Engineer: The target is an archaeal dinitrogenase iron-molybdenum cofactor protein, and the binder is an antibody Fv.

Target sequence: MKLCFPTEGNAGFVELIGEHFGRTPTYTIYDLESHDVKVIDNSSEHMGGIGYPPELMKKEGVDILICRGLGRRALNMFIEYGIEVYIGATGSVEDAISDYKNMKLKKATFSDSCSEHKFGDHSKGSCHH

Starting design: VH: QVQLVQSGAEVKKPGSSVKVSCKASGGTFNLYSIHWVRQAPGQGLEWMGGISTIVPYRDYNQRFKGRVTITADESTSTAYMELSSLRSEDTAVYYCARDSDDKGLRHALVYWGQGTLVTVSS VL: DIVMTQTPLSLSVTPGQPASISCRSSQSLLRSDGNSYLHWYLQKPGQSPQLLIYFASNRFSGVPDRFSGSGSGTDFTLKISRVEAEDVGVYYCMQSTQYPLTFGQGTKLEIK

Modelled complex:
Amino acid sequence: MKLCFPTEGNAGFVELIGEHFGRTPTYTIYDLESHDVKVIDNSSEHMGGIGYPPELMKKEGVDILICRGLGRRALNMFIEYGIEVYIGATGSVEDAISDYKNMKLKKATFSDSCSEHKFGDHSKGSCHH
Amino acid sequence: QVQLVQSGAEVKKPGSSVKVSCKASGGTFNLYSIHWVRQAPGQGLEWMGGISTIVPYRDYNQRFKGRVTITADESTSTAYMELSSLRSEDTAVYYCARDSDDKGLRHALVYWGQGTLVTVSS
Amino acid sequence: DIVMTQTPLSLSVTPGQPASISCRSSQSLLRSDGNSYLHWYLQKPGQSPQLLIYFASNRFSGVPDRFSGSGSGTDFTLKISRVEAEDVGVYYCMQSTQYPLTFGQGTKLEIK
Repeated sequence: MKLCFPTEGNAGFVELIGEHFGRTPTYTIYDLESHDVKVIDNSSEHMGGIGYPPELMKKEGVDILICRGLGRRALNMFIEYGIEVYIGATGSVEDAISDYKNMKLKKATFSDSCSEHKFGDHSKGSCHH
Repeated sequence: QVQLVQSGAEVKKPGSSVKVSCKASGGTFNLYSIHWVRQAPGQGLEWMGGISTIVPYRDYNQRFKGRVTITADESTSTAYMELSSLRSEDTAVYYCARDSDDKGLRHALVYWGQGTLVTVSS
Repeated sequence: DIVMTQTPLSLSVTPGQPASISCRSSQSLLRSDGNSYLHWYLQKPGQSPQLLIYFASNRFSGVPDRFSGSGSGTDFTLKISRVEAEDVGVYYCMQSTQYPLTFGQGTKLEIK
């Protein structure tokens, strides 16, 4: 089972989780069974915005996205690709793995989303539709 | 209370190996990383490597890669550092140190063991 | 590897006088969370190192308020407003932005 984290660079387990899943320079992918870590570029802006994050992650065999938050539109994108999303991750990749293993993260569900940047986002304004 | 208690001083011959233990008490063992730092006589501090107990991940200073093995035993809350192919230049005090279970202090070396003197001489 | 350079390597201070130690990194230690991942340690004679300052400027629990840290990015300073006899030892800076973790060379503080 592979976990994916939007990250600010290529420092691996000590790298910081990015604020927005689609605007980070990299994704860090951790395999729960082998304990291997892989860092890939999120070159969507670099390459004219061609990357579709759920497709990129599915190609890498990602089962779960772990991020700070995401909007309802983004959640629908991942659900369509069979990728589960957990929100509320902060700190480093290692911190996020710990939070996941200790059940400290919320699994995002379709009924909880209301707009972009609302799930686990620290912005004010929230809704349930 | 957090405590790191290391094994006793050792005298070794060149070419042999040494294994230093570091028993942690206080806090939850699988929520932090254990690091090894050495200090040759009259010299500064040098990071050798570390092990995450959260993720069974090890990283080593390239300077020691191939000679250093870092392990941990969760059931006894003990970390180990083994240094092989010992040379006289490996004479040093070897410290274990851990980070904090506070996210903001991950990999800041917050708590330190008492140190273990390893002397390499013929 | 990130190189950490301390100055001075040694200083001798009359009790009650201030002291200042500089640490410079070969690349920025400032990360996207707004913190500089630079920490200060004191190793008293015959003792293990102890954490004084984390993230450049935050005093660790139990550290006297005469110790203060400042700086961001690549240039950092540790200050002791009034040196006491118990402050003697070797001071180290360390970066934790990436592996390997690296220390400065150390600054030996002595009482004059």

How does this design sit on the target?

Analyst: Every structure and binding effect here is a computed prediction, not a measurement. H: and L: mark the binder's heavy and light chains, unprefixed residues are the target's, and numbering is sequential along each chain.

CDR-H2 lies against Phe13, Tyr30, His35 and Ile97 and reaches helical Glu94. CDR-H3 meets that helix's acidic residues, Glu94, Asp95 and Asp99. The light chain covers a loop carrying Val14, Glu15 and Leu16.

Engineer: What do H:Ser52His and H:Arg106Glu do to affinity?

Analyst: Predicted affinity decreases. In the starting design, H:Ser52 hydrogen-bonds to Glu94 and H:Arg106 forms a salt bridge with Asp95. The variant has no reliable pose, but glutamate facing an acidic helix plausibly turns attraction into repulsion.

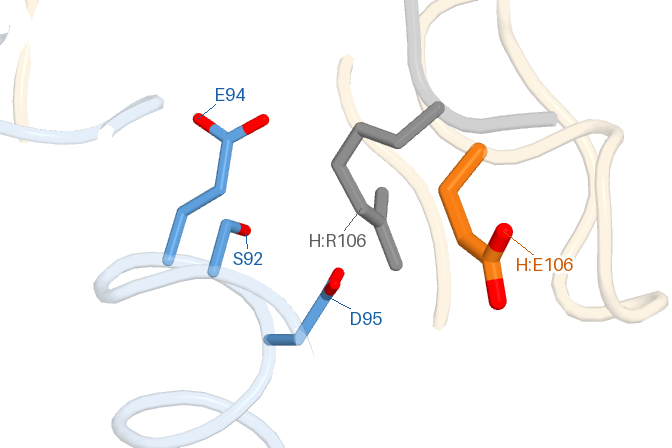
H:Arg106Glu is shown near target Ser92, Glu94 and Asp95, with the old side chain gray, the new one orange and target residues blue. These views use one predicted model apiece and draw its polar contacts as dashes; the discussion ignores those that don't recur across predictions.

Engineer: Are H:Lys103His and L:Arg31Ile together beneficial, detrimental or neutral?

Analyst: Detrimental, by prediction. H:Lys103 hydrogen-bonds to Thr90 and pairs with Asp99. L:Arg31 pairs with Glu15, hydrogen-bonds to the Val14 backbone and rests on Leu16. The new contacts are uncertain, though neither mostly neutral histidine nor nonpolar isoleucine is likely to sustain those salt bridges.

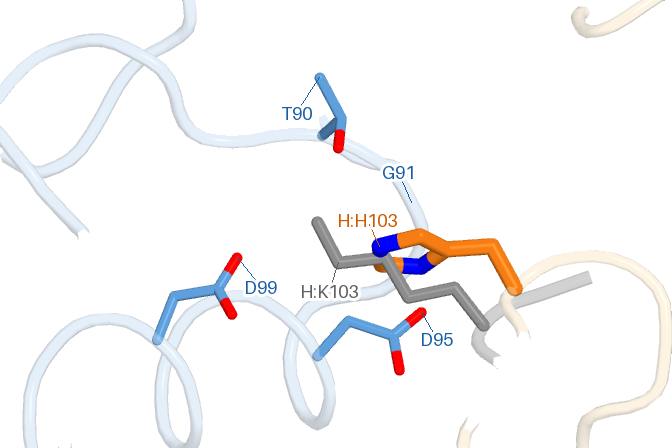
H:Lys103His is overlaid on the earlier pose beside target Thr90, Asp95 and Asp99.

Engineer: How would binding shift with L:Arg31Gln and L:Tyr99Gln?

Analyst: It is expected to weaken. Glutamine can hydrogen-bond, but it lacks arginine's charge for Glu15 and the ring that L:Tyr99 lays against Val14. Either loss could matter, and the variant cannot be placed with confidence.

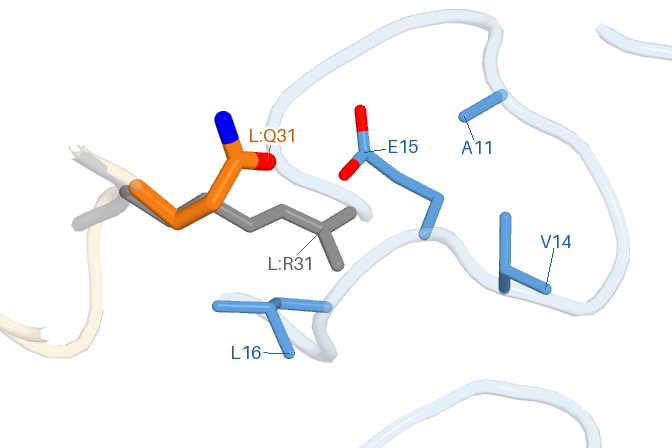
L:Arg31Gln is overlaid on the earlier pose beside target Val14, Glu15 and Leu16.

Engineer: How do H:Val55Tyr and L:Tyr37Trp affect affinity?

Analyst: Computed affinity falls. H:Val55 nestles among Phe13, Tyr30 and Ile97, while L:Tyr37 only grazes Leu16. Both substitutions add bulk. Tyrosine may overcrowd that hydrophobic patch, although there is no dependable pose to confirm it.

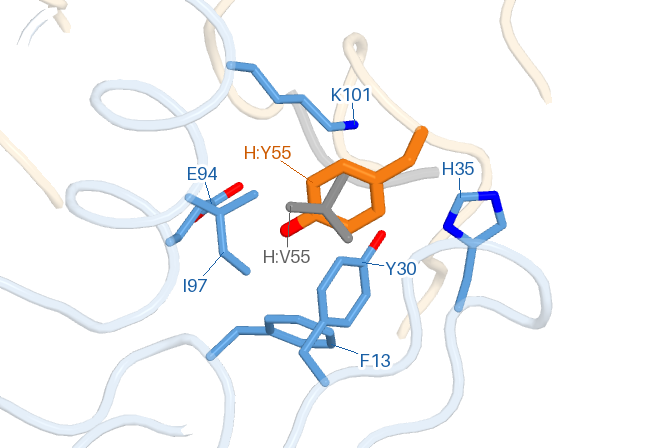
H:Val55Tyr is overlaid on the earlier pose among target Phe13, Tyr30, Ile97 and Lys101.

Engineer: Which label fits H:Lys103Gln with L:Thr97Ile?

Analyst: Detrimental in the prediction, so the starting design remains the running best. Glutamine removes the charge that pairs with Asp99, while L:Thr97, in CDR-L3, has only marginal contact with Ala11 and Val14 to lose. The missing charge is a reasonable suspect, but the new arrangement is unresolved.

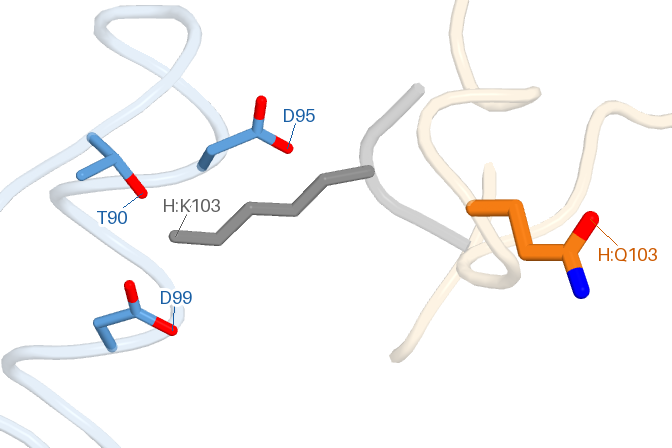
H:Lys103Gln is overlaid on the earlier pose beside target Thr90, Asp95 and Asp99.

Engineer: What happens to binding with H:Ser33Thr and H:Val55Ala?

Analyst: It is predicted to strengthen greatly, and both substitutions enter the running best. In CDR-H1, H:Ser33 only brushes Glu94, whereas threonine hydrogen-bonds to it. H:Ala55 gives up valine's contact with Phe13 but stays against Tyr30 and Ile97, and gains backbone hydrogen bonds to Tyr30 and Lys101. Elsewhere, H:Tyr57 gains a hydrogen bond to Glu94, and it and H:His107 pack against that residue, while L:Ser32 eases off Glu8.

The smaller alanine may let the backbone approach the target, and threonine's methyl may orient its hydroxyl. Their contributions cannot be separated.

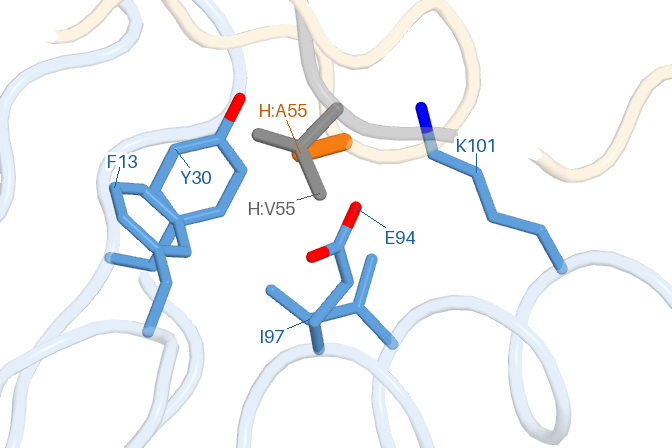
H:Val55Ala is shown among target Phe13, Tyr30, Ile97 and Lys101.

Engineer: What is the effect of H:Pro56Leu and H:Tyr57Glu on affinity?

Analyst: Predicted affinity drops sharply. In the running best, H:Pro56 rests on His35 and its backbone bonds to Tyr30, while H:Tyr57 contacts Phe13 and Glu94. No convincing pose emerges for the variant. Losing proline may loosen the loop, and glutamate would replace an aromatic ring with a negative charge beside Glu94.

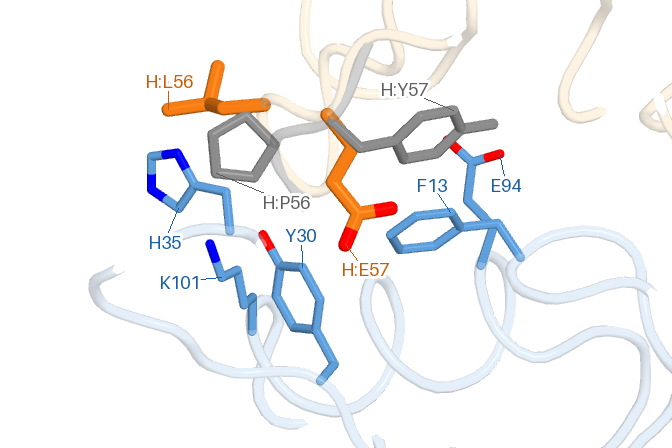
H:Tyr57Glu and H:Pro56Leu are overlaid on the earlier pose near target Phe13, Tyr30, His35 and Glu94.

Engineer: How would you classify H:Ala55Glu with L:Tyr37Leu?

Analyst: As strongly detrimental to modelled binding. H:Ala55 sits against Tyr30 and Ile97, where a longer, charged side chain would probably be hard to bury. Leucine alters a position that only skims Leu16, but with the new geometry uncertain, it may share the blame.

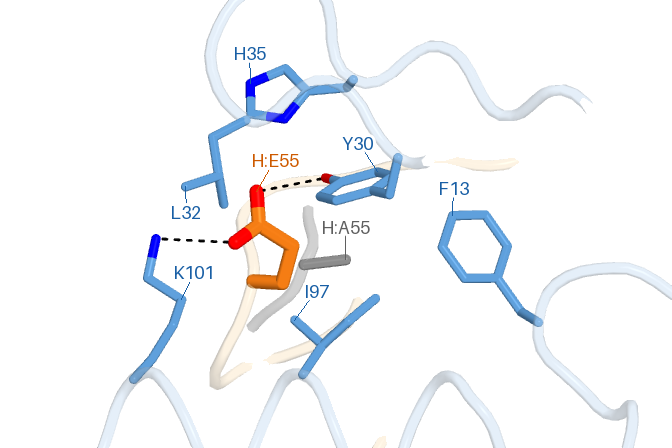
H:Ala55Glu is shown near target Phe13, Tyr30, Leu32 and Ile97.

Engineer: How would binding respond to H:Thr33Val and H:Ser52Gly?

Analyst: It is expected to weaken greatly. Both original hydroxyls hydrogen-bond to Glu94. Valine, though shaped like threonine, hardly reaches it, and glycine makes no lasting target contact. H:Ala55 also loses its backbone bonds to Tyr30 and Lys101, although H:Ile54 gains packing on Lys101. This suggests that holding Glu94 helps seat CDR-H2.

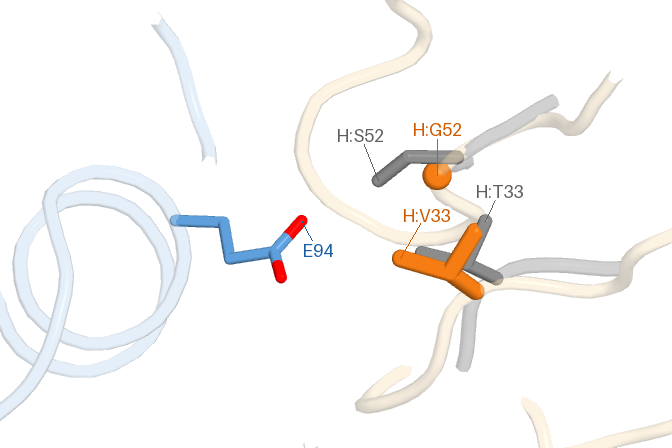
H:Thr33Val and H:Ser52Gly are shown beside target Glu94.

Engineer: What do L:Arg31Trp and L:Thr97Ser do to affinity?

Analyst: Computed affinity decreases steeply. Tryptophan cannot reproduce arginine's salt bridge with Glu15, and serine trims a side chain at the fringe of Ala11 and Val14. The variant's placement is unclear. Each replacement of L:Arg31 fares poorly, which suggests its charge matters, though each comes with another substitution.

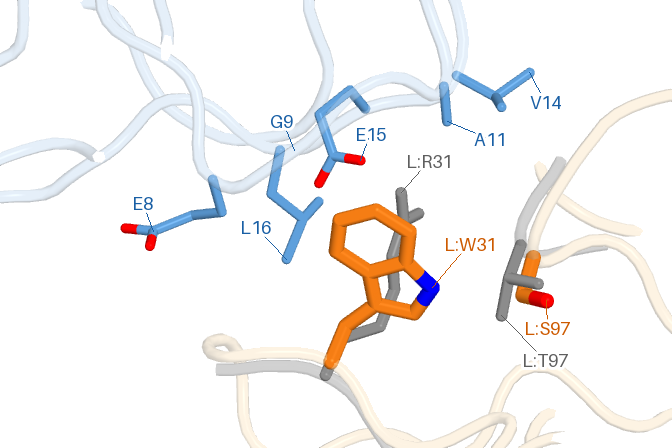
L:Arg31Trp and L:Thr97Ser are overlaid on the earlier pose near target Ala11, Val14, Glu15 and Leu16.

Engineer: Which label fits H:Ser52Ile with H:Lys103Arg?

Analyst: Beneficial, by prediction, and both join the running best. Isoleucine trades serine's hydrogen bond for packing against Phe13 and Glu94, so a hydroxyl at H:52 appears dispensable in this setting. Arginine keeps a hydrogen bond to Thr90 and the Asp99 salt bridge, loses the bond to Thr90's backbone, and adds a salt bridge with Asp95. Its broad guanidinium group plausibly suits neighboring carboxylates.

H:Arg106 also gains a salt bridge with Glu94, while H:Tyr57 leaves Glu94 for Val37 and H:His107 loses its packing on Glu94. The credit belongs to the pair.

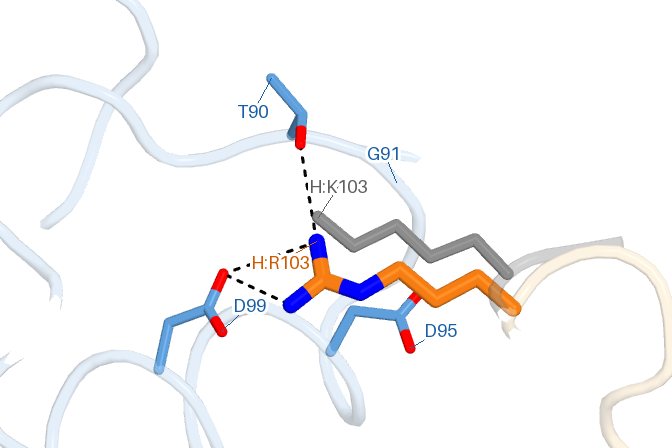
H:Lys103Arg is shown beside target Thr90, Asp95 and Asp99.

Engineer: How would binding shift with L:Ser32Asp and L:Tyr99Phe?

Analyst: It is predicted to weaken substantially. L:Ser32 lies just within reach of Glu8 and Leu16, so aspartate might be repelled by Glu8. Phenylalanine keeps the ring that meets Val14 but drops the hydroxyl. Without a trustworthy new pose, these contacts do not fully explain so large a loss.

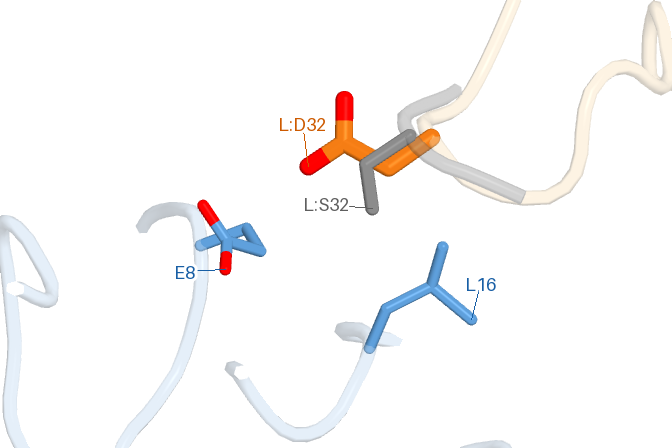
L:Ser32Asp is shown beside target Glu8 and Leu16.

Engineer: How do H:Pro56Asp and H:Arg103Lys affect affinity?

Analyst: Modelled affinity falls sharply. Lysine retains its contacts with Thr90 and Asp99 and still touches Asp95, but no longer forms a salt bridge there. Aspartate stays against His35 without proline's backbone bond to Tyr30. H:Ala55 also swaps its backbone bond to Lys101 for one to His35. Both loops may therefore contribute.

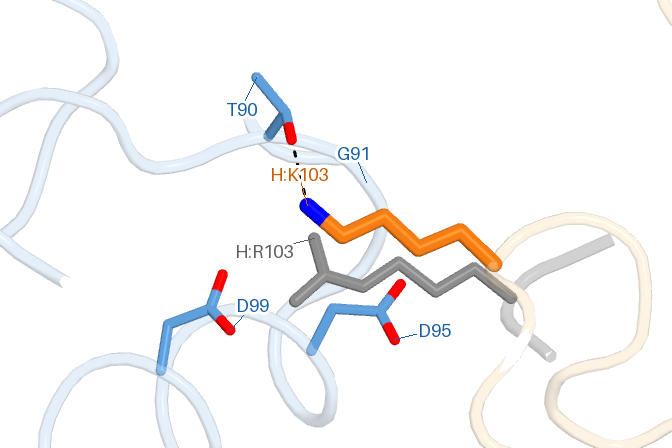
H:Arg103Lys is shown beside target Thr90, Asp95 and Asp99.

Engineer: Are H:Pro56Phe and H:Arg103His beneficial, detrimental or neutral?

Analyst: Strongly detrimental, as computed. Histidine holds none of arginine's contacts with Thr90, Asp95 or Asp99. Phenylalanine still meets His35, but the backbone bond to Tyr30 disappears, as does that from H:Ala55 to Lys101. Lost charge pairing and a reshaped CDR-H2 are both plausible causes.

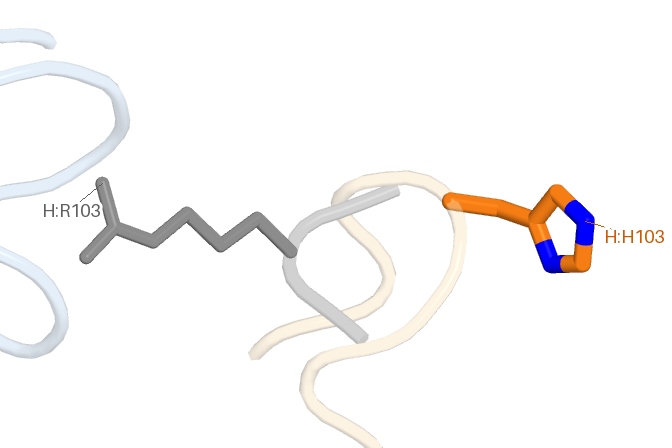
H:Arg103His is shown with the old binder laid onto the new pose and no target residue near enough to draw.

Engineer: Which design is best overall?

Analyst: The one carrying H:Ser33Thr, H:Ser52Ile, H:Val55Ala and H:Lys103Arg. It is predicted to bind far better than the starting design, with moderate confidence in its interface.

Final design: VH: QVQLVQSGAEVKKPGSSVKVSCKASGGTFNLYTIHWVRQAPGQGLEWMGGIITIAPYRDYNQRFKGRVTITADESTSTAYMELSSLRSEDTAVYYCARDSDDRGLRHALVYWGQGTLVTVSS VL: DIVMTQTPLSLSVTPGQPASISCRSSQSLLRSDGNSYLHWYLQKPGQSPQLLIYFASNRFSGVPDRFSGSGSGTDFTLKISRVEAEDVGVYYCMQSTQYPLTFGQGTKLEIK

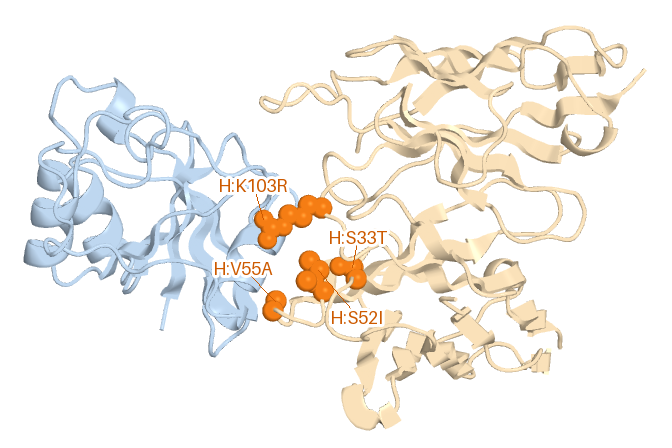
The whole final complex shows the target in pale blue, the binder in pale orange and side chains that differ from the start as orange spheres.

Engineer: What does this target want from a binder?

Analyst: The predictions favor positive charges and hydrogen-bond donors along the acidic helix: arginine at H:103 for Asp95 and Asp99, arginine at H:106 for Glu94 and Asp95, and H:Thr33 and H:His107 bonding to Glu94.

Around Phe13, Tyr30 and His35, they favor a close-fitting CDR-H2, with nonpolar H:Ile52, small H:Ala55, rigid H:Pro56 and aromatic H:Tyr57, and a backbone that reaches Tyr30 and Lys101. At the target loop, they favor L:Arg31 pairing with Glu15 and L:Tyr99 against Val14.

They disfavor adding acids near the target's carboxylates, removing the positive charges, putting bulk or charge at H:55, replacing H:Pro56, and stripping the hydroxyls from H:33 and H:52 together. Because the substitutions all come in pairs, each single-position preference remains an inference.